Nanobody designs against the ribonuclease P protein

The surface this nanobody covers is a stretch of helix, strands and lysine-rich loops on the protein component of ribonuclease P from Gammaproteobacteria. All structures and outcomes here are predictions from a model, and none has been tested in the laboratory.

Target sequence: MPTKNKNNSLVECASLKKKNRLLDKKKFDSVFQSPSKTSDKYFTLLFCKNNKSYSRLGLVISKKKCKLAVNRNKIKRIIRESFRTNKNSLNGYDVVVLNKHTTYNGDSSMLRKSLKNHWQKIQG

Starting nanobody: QVQLQESGGGLVQAGGSLRLSCAVSGSSISDLLVGWYRQAPGKQREFVASILDSGTTFYRDSVKGRFTISRDNAKNTVYLQMNSLKPEDTAVYYCNAIDIYATDSVGPPAYWGQGTQVTVSS

This is the structural model for those sequences.
Amino acid sequence: MPTKNKNNSLVECASLKKKNRLLDKKKFDSVFQSPSKTSDKYFTLLFCKNNKSYSRLGLVISKKKCKLAVNRNKIKRIIRESFRTNKNSLNGYDVVVLNKHTTYNGDSSMLRKSLKNHWQKIQG
Amino acid sequence: QVQLQESGGGLVQAGGSLRLSCAVSGSSISDLLVGWYRQAPGKQREFVASILDSGTTFYRDSVKGRFTISRDNAKNTVYLQMNSLKPEDTAVYYCNAIDIYATDSVGPPAYWGQGTQVTVSS
Repeated sequence: MPTKNKNNSLVECASLKKKNRLLDKKKFDSVFQSPSKTSDKYFTLLFCKNNKSYSRLGLVISKKKCKLAVNRNKIKRIIRESFRTNKNSLNGYDVVVLNKHTTYNGDSSMLRKSLKNHWQKIQG
Repeated sequence: QVQLQESGGGLVQAGGSLRLSCAVSGSSISDLLVGWYRQAPGKQREFVASILDSGTTFYRDSVKGRFTISRDNAKNTVYLQMNSLKPEDTAVYYCNAIDIYATDSVGPPAYWGQGTQVTVSS
């Protein structure tokens, strides 16, 4: 359990700050200028360098590939949590994550492993 | 193999309109992120617009409200409707496709067309 005083850093390390989000679709322009791609069974990631000291995440989670909102929200949570715990190693990159119809064939463990491999490929 | 063929470019007066077409063969546009880029002489190629299979669209800020990207799945074709054209829109326009479902072990990351010239006279 986090405490209020000098341990506020534990809460801060676990959170995804507003600056680390691609908050609307027009902010995706940076990714589309010179997109790079990494893709596996579960996800496709588009990414580019952003010339900033921090990383940013955007999500494109299509209803066409997953009709139920509860399942889409579960996937969004998994992606955000994985990004948050790796975001310092991704500094300097903007990343957009897209789901696939096969995203929903994986359990949470498989999806987290897929994302971790993707983050490592982006870092180089 | 995915191939992209642009058409619809030409010479038009400022304020006019053109519609570009990108005919796709070798894959369904439902599996692709399809978009338009442009390159003016002496400048770097720049993003213009793109569309996902879901119908979600993305635009560069300077073309919003003037350009509309759309798709026709039956013709496997993506269109760029360009209205209120300005001399600054003069460029070679390229269609681009990213296969968003292919794994990293297969094929190139993006496919490009040969380009179509758009010239807007003042």

Numbering runs sequentially along each chain and follows no antibody scheme. Every edit is in the binder, and each design is compared with the working design, the best so far, which at first is the starting nanobody.

1. What do p.Leu52Tyr and p.Thr56Asn in CDR2 do alongside p.Ala102Ile in CDR3? They are predicted to be deleterious. Originally, Leu52 rests against target Leu98, Thr56 touches target Lys25, and the Ala102 backbone hydrogen-bonds to target Ser39. The variant has no reliable pose, so crowding by the larger side chains is only a possibility.

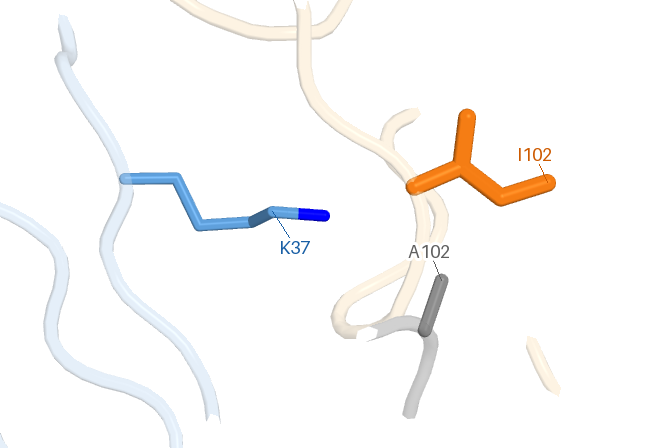
The p.Ala102Ile edit near target Lys37, overlaid on the earlier pose, with the old side chain gray, the new one orange and target residues blue. The close-ups each come from a single predicted structure, whose polar contacts are dashed; the description keeps to bonds found in a majority of the models.

2. How does the binder fare with p.Leu33Phe in CDR1, plus p.Leu52Val and p.Phe58Leu in CDR2? It is expected to be a much weaker binder. Leu33 and Phe58 normally meet target Phe32, with Phe58 also covering target Lys25 and Phe28. The model cannot place the variant confidently. These edits keep the patch hydrophobic, so its shape may matter too.

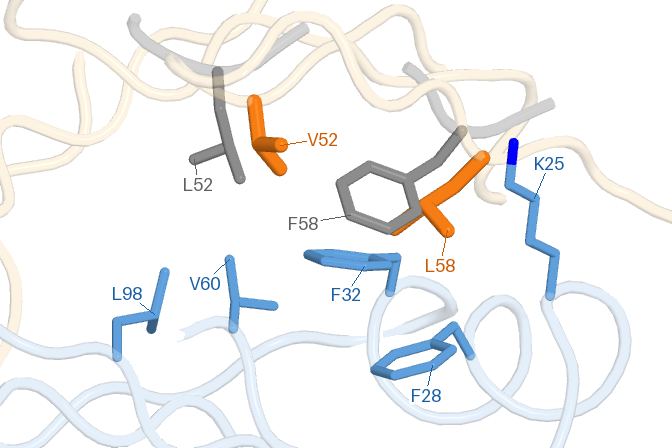
The p.Phe58Leu and p.Leu52Val edits with target Lys25, Phe28, Phe32, Val60 and Leu98.

3. What if CDR2 takes p.Ser54Arg and p.Phe58Asp? The design comes out far behind in the prediction. Ser54 only grazes target Ser62, whereas Phe58 lies against the target's aromatic rings. No dependable pose emerges, but a carboxylate is a plausible misfit there, and arginine brings positive charge toward an already basic surface.

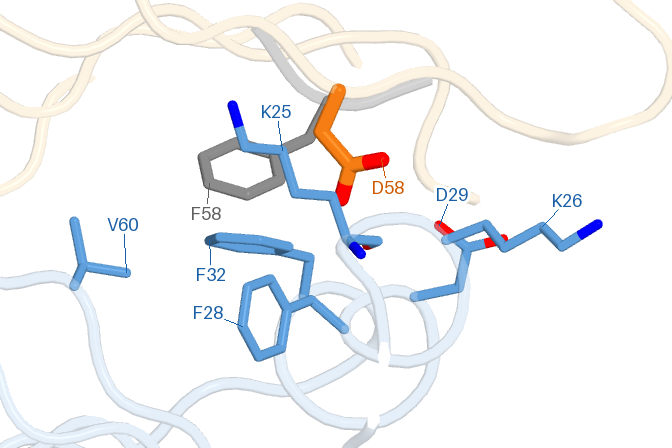
The p.Phe58Asp edit, overlaid on the earlier pose, near target Lys25, Phe28, Asp29 and Phe32.

4. Where do p.Ile100Phe and p.Tyr101Glu in CDR3 leave the binder? It is less likely to bind, by the model. Beforehand, the Ile100 backbone bonds to target Thr44, while Tyr101 hydrogen-bonds to target Lys65 and lies against it and target Lys100. The new pose is uncertain, and neither edit can be singled out.

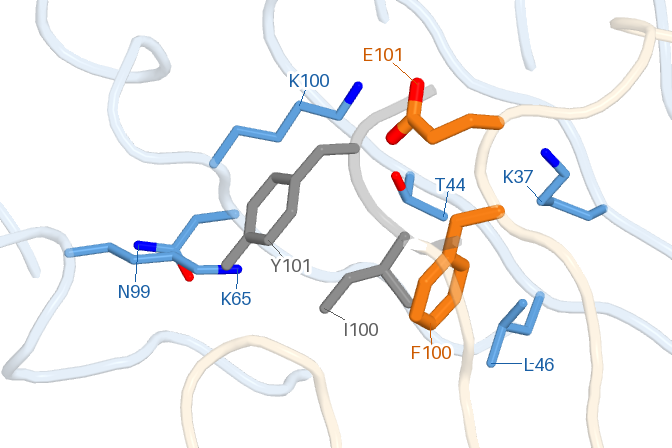
The p.Ile100Phe and p.Tyr101Glu edits near target Thr44, Leu46, Lys65 and Lys100.

5. What follows from p.Phe58His in CDR2 with p.Ala102Met in CDR3? The pair is predicted to be very harmful. Histidine keeps a ring at 58, but a smaller, more polar one that may suit target Phe28 and Phe32 poorly. With no trustworthy pose, the effect of methionine on the backbone bond to target Ser39 is unknown.

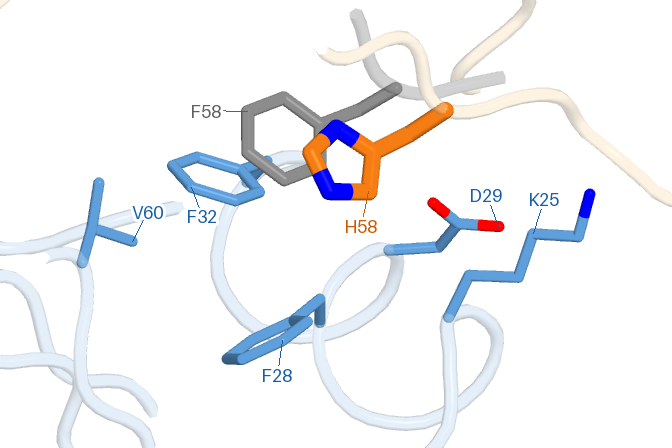
The p.Phe58His edit with target Lys25, Phe28, Asp29 and Phe32.

6. How do p.Leu33Lys, p.Asp53Gln and p.Asp99Tyr, one in each CDR, act together? The prediction puts them far behind. Lysine places a charge where Leu33 meets target Phe32, glutamine cannot keep the salt bridge from Asp53 to target Lys65, and tyrosine adds bulk where the backbone bonds to target Lys37. Any could contribute, since the pose is unresolved.

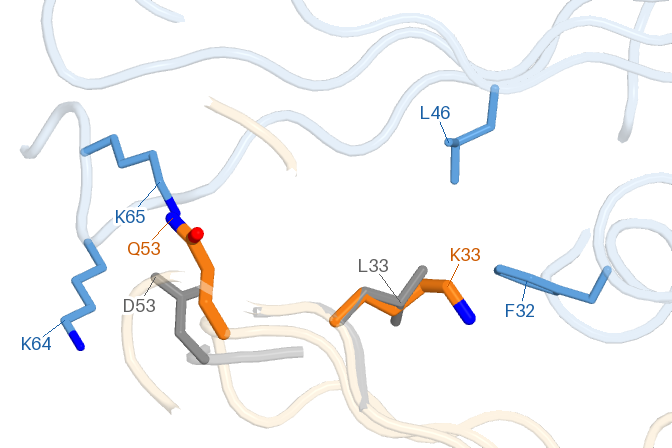
The p.Leu33Lys and p.Asp53Gln edits, overlaid on the earlier pose, with target Phe32, Leu46, Lys64 and Lys65.

7. What comes of p.Thr56Tyr in CDR2 with p.Ile100Asn and p.Asp104Ser in CDR3? A much weaker binder is expected, with no settled pose. In the working design, Thr56 touches target Lys25, and the backbones of Ile100 and Asp104 bond to target Thr44 and Ser39 respectively. Losing the hydrophobic side chain at 100 may be part of the cost.

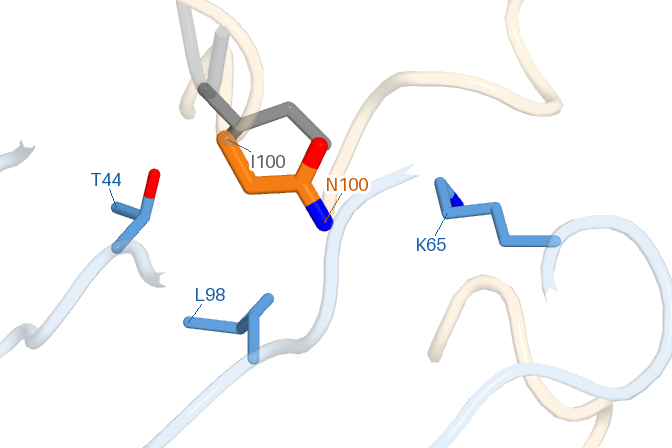
The p.Ile100Asn edit with target Thr44, Lys65 and Leu98.

8. What happens when CDR3 receives p.Asp99Tyr, p.Tyr101Phe and p.Asp104Arg? The set is predicted to be strongly deleterious. Phenylalanine lacks the hydroxyl that Tyr101 offers target Lys65, and the other edits make the loop more positive near the target's lysines. Repulsion is a reasonable guess, though no firm pose supports it.

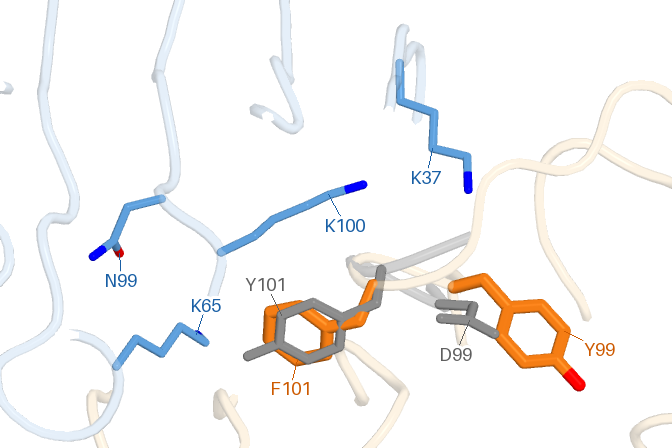
The p.Tyr101Phe and p.Asp99Tyr edits near target Lys37, Lys65 and Lys100.

9. What about p.Tyr101Glu, p.Ala102Asn and p.Thr103Glu, side by side in CDR3? They are predicted to be highly beneficial, and this becomes the working design. Glu101 replaces the tyrosine's hydrogen bond to target Lys65 with a salt bridge, while Asp53 loses its own bridge to that lysine. Asn102 keeps the backbone bond to target Ser39 and adds hydrogen bonds to target Lys37 and Lys100. Glu103 touches target Lys41 as well as Asp40, and Ile100 now nestles against target Thr44 and Leu98. Acidic and polar groups plausibly suit these lysines, but Glu101 also appears in design 4, so its companions matter.

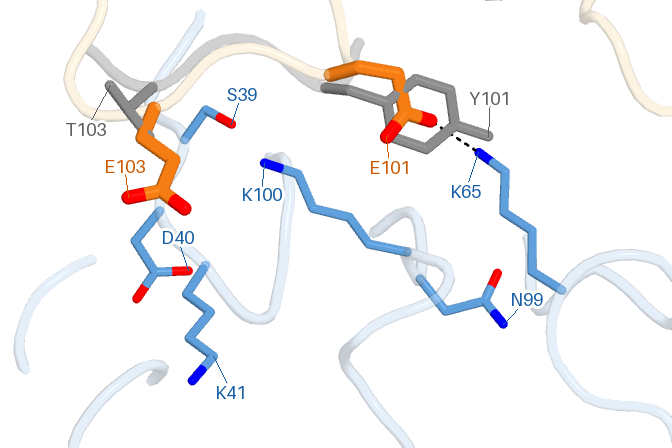
The p.Tyr101Glu and p.Thr103Glu edits with target Asp40, Lys41, Lys65 and Lys100.

10. How does the new working design respond to p.Ser54Asp in CDR2 and p.Gly107Glu in CDR3? It becomes much less likely to bind, by the model. Asp54 turns a faint contact with target Ser62 into a hydrogen bond, and Glu107 reaches target Ser36 where glycine had no steady partner. Meanwhile Asp53 switches from target Lys64 to Lys65, and Asp104 loses its backbone bond with target Ser39. These shifts do not clearly explain so large a drop.

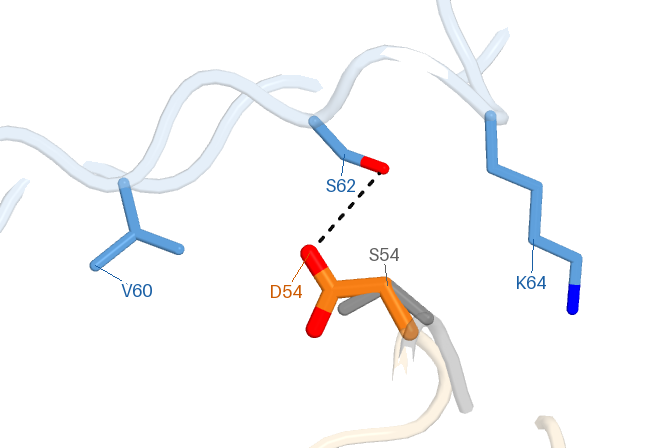
The p.Ser54Asp edit with target Val60, Ser62 and Lys64.

11. What is the effect of p.Leu33Met in CDR1 with p.Asp99Asn in CDR3? The pair is predicted to be neutral and is not kept. Flexible Met33 retains the contact with target Phe32 and extends to target Leu46. Asn99 preserves the backbone bond to target Lys37, which suggests that the charge at 99 is dispensable.

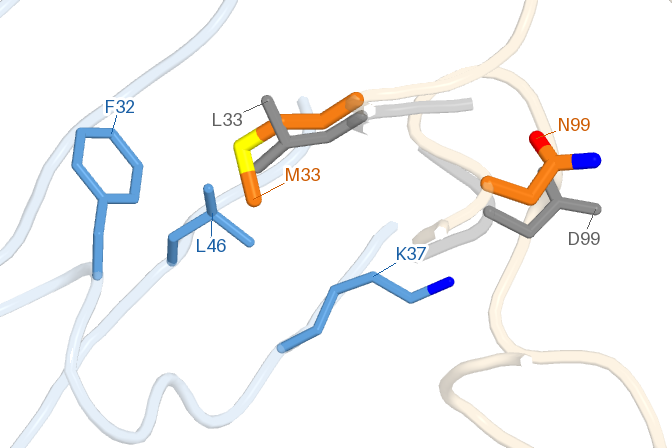
The p.Leu33Met and p.Asp99Asn edits with target Phe32, Lys37 and Leu46.

12. How do p.Ile100Lys and p.Asn102Leu in CDR3 turn out? They are predicted to be very harmful. The binder's new lysine still contacts target Thr44, but gives up the isoleucine's packing on target Leu98 and brings a like charge near target Lys65. Leu102 bonds to target Lys37 only through its backbone and loses the links to target Ser39 and Lys100. Both repulsion and lost hydrogen bonds probably count.

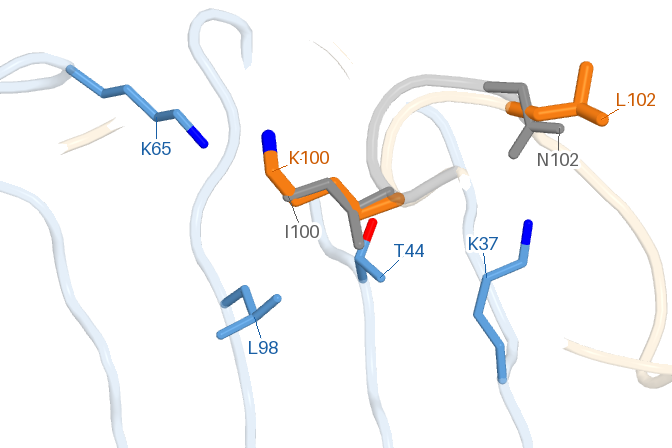
The p.Ile100Lys and p.Asn102Leu edits with target Lys37, Thr44, Lys65 and Leu98.

13. What do p.Asp99Asn, p.Asp104Val and p.Pro108Arg do in CDR3? The design comes out ahead in the prediction and becomes the working design. Asn99 keeps the backbone bond to target Lys37. Val104 gives up the aspartate's backbone bond with target Ser39 and salt bridge with target Lys121, and only brushes the strand. Arg108 skims target Pro35 and Ser36, which proline did not steadily reach, and Pro109 now rests on target Lys37. The contacts hardly account for the gain, though the loop may sit more comfortably.

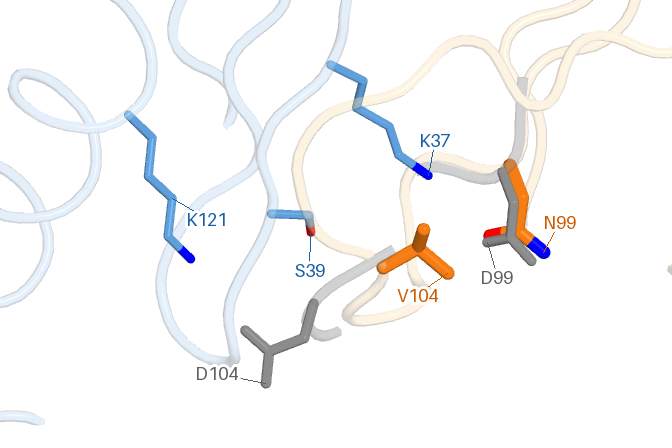
The p.Asp104Val and p.Asp99Asn edits with target Lys37, Ser39 and Lys121.

14. Where does p.Thr56Ile in CDR2 lead, together with p.Asn102Tyr and p.Pro109Arg in CDR3? The result is expected to be a weaker binder. Ile56 sits more firmly on target Val60 than threonine does. However, Tyr102 keeps only the backbone bond to target Ser39, dropping those to target Lys37 and Lys100, and Arg109 loses the proline's contact with target Lys37. The looser hold on that lysine may outweigh the added packing.

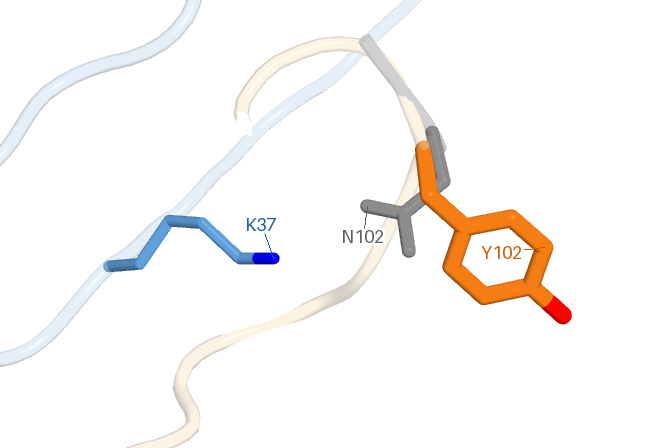
The p.Asn102Tyr edit beside target Lys37.

15. What if p.Thr56Asp in CDR2 is paired with p.Asn99Arg in CDR3? This is predicted to be strongly deleterious. Asp56 presses a charge against hydrophobic target Val60, and Arg99 keeps the backbone bond to target Lys37 while adding positive charge nearby. The binder also loses the Leu33 contact with target Phe32, the Asp53 bridge to target Lys64 and the Ile100 bond to target Thr44, hinting at a wider disturbance.

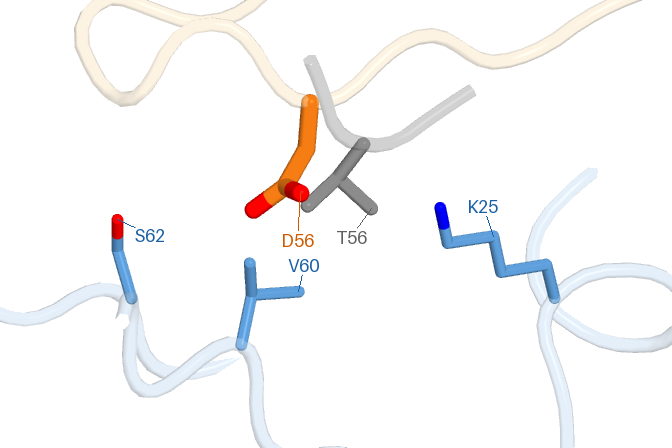
The p.Thr56Asp edit with target Lys25, Val60 and Ser62.

16. How does p.Leu33Phe in CDR1 fare with p.Ser105Phe and p.Arg108His in CDR3? The design falls far behind in the prediction. Phe33 adds target Leu46 to the Phe32 contact, but Phe105, like the serine, scarcely meets the target, and His108 loses the arginine's light touch. Hydrogen bonds from framework Phe47 to target Gln33 and from Asn102 to target Lys37 disappear. The bulky rings may push the binder out of position.

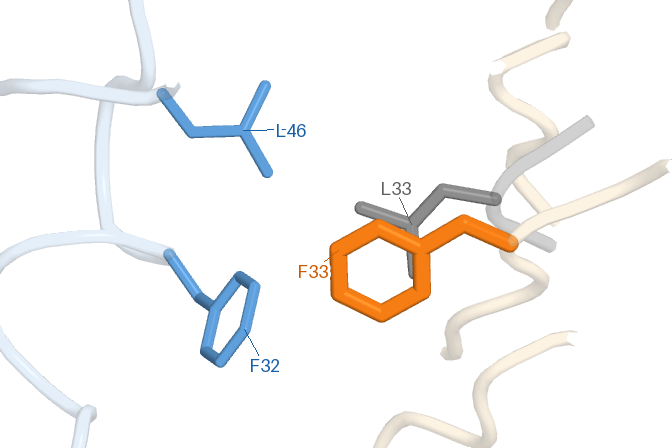
The p.Leu33Phe edit with target Phe32 and Leu46.

17. What comes of combining p.Leu33Met in CDR1 with p.Gly107Glu in CDR3? The pair is predicted to be helpful and is kept. Met33 reaches target Leu46 as well as Phe32, and the backbone bond at 107 moves from target Lys37 to Ser36. Ser105 gains a hydrogen bond to target Thr38, Pro109 meets target Ser36, and Asp53 trades target Lys64 for Lys65. Neither edit earns separate credit, since Met33 appears in neutral design 11 and Glu107 in unfavorable design 10.

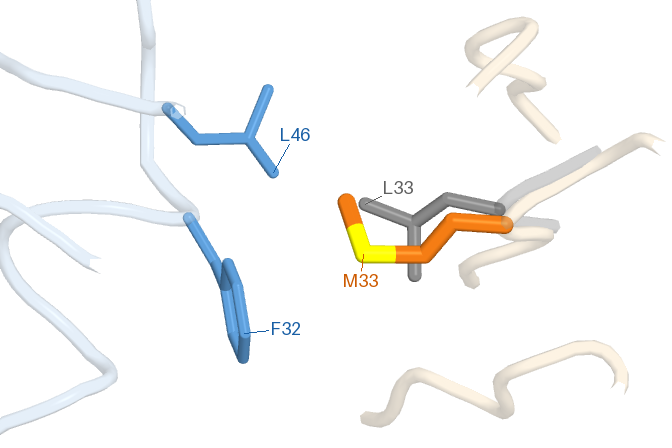
The p.Leu33Met edit with target Phe32 and Leu46.

Design 17 is the best overall, with a confidently modelled interface, and is expected to be a much stronger binder than the starting nanobody. It carries p.Leu33Met, p.Asp99Asn, p.Tyr101Glu, p.Ala102Asn, p.Thr103Glu, p.Asp104Val, p.Gly107Glu and p.Pro108Arg.

Final sequence: QVQLQESGGGLVQAGGSLRLSCAVSGSSISDLMVGWYRQAPGKQREFVASILDSGTTFYRDSVKGRFTISRDNAKNTVYLQMNSLKPEDTAVYYCNAINIENEVSVERPAYWGQGTQVTVSS

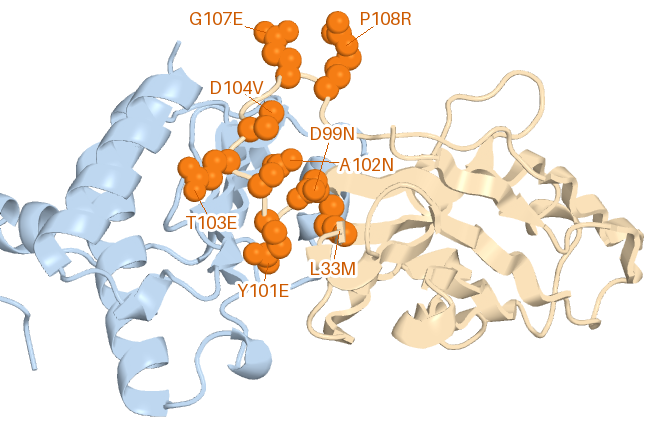
The whole final complex, with the target pale blue, the binder pale orange and side chains that differ from the start as orange spheres.

What does this target want from a binder? Around target Phe28 and Phe32, the predictions favor hydrophobic cover from Phe58, leucine or methionine at 33, and framework Tyr37 and Phe47. Along the target strand from Ser36 to Ser39, they favor CDR3 backbone hydrogen bonds, supported by the small polar side chains of Asn102 and Ser105. Ile100 supplies hydrophobic packing on target Thr44 and Leu98, while acidic Asp53 and Glu101 pair with target Lys65, and Glu103 lies against target Lys41.

The predictions disfavor designs that replace Phe58 or Ile100, put phenylalanine or lysine at 33, place a large side chain at 99 or a hydrophobic one at 102, or bring positive charge near target Lys65. Extra acid is no general remedy, since designs with aspartate at 54, 56 or 58 all fall far behind. Because the edits come in groups, these preferences remain inferences about combinations.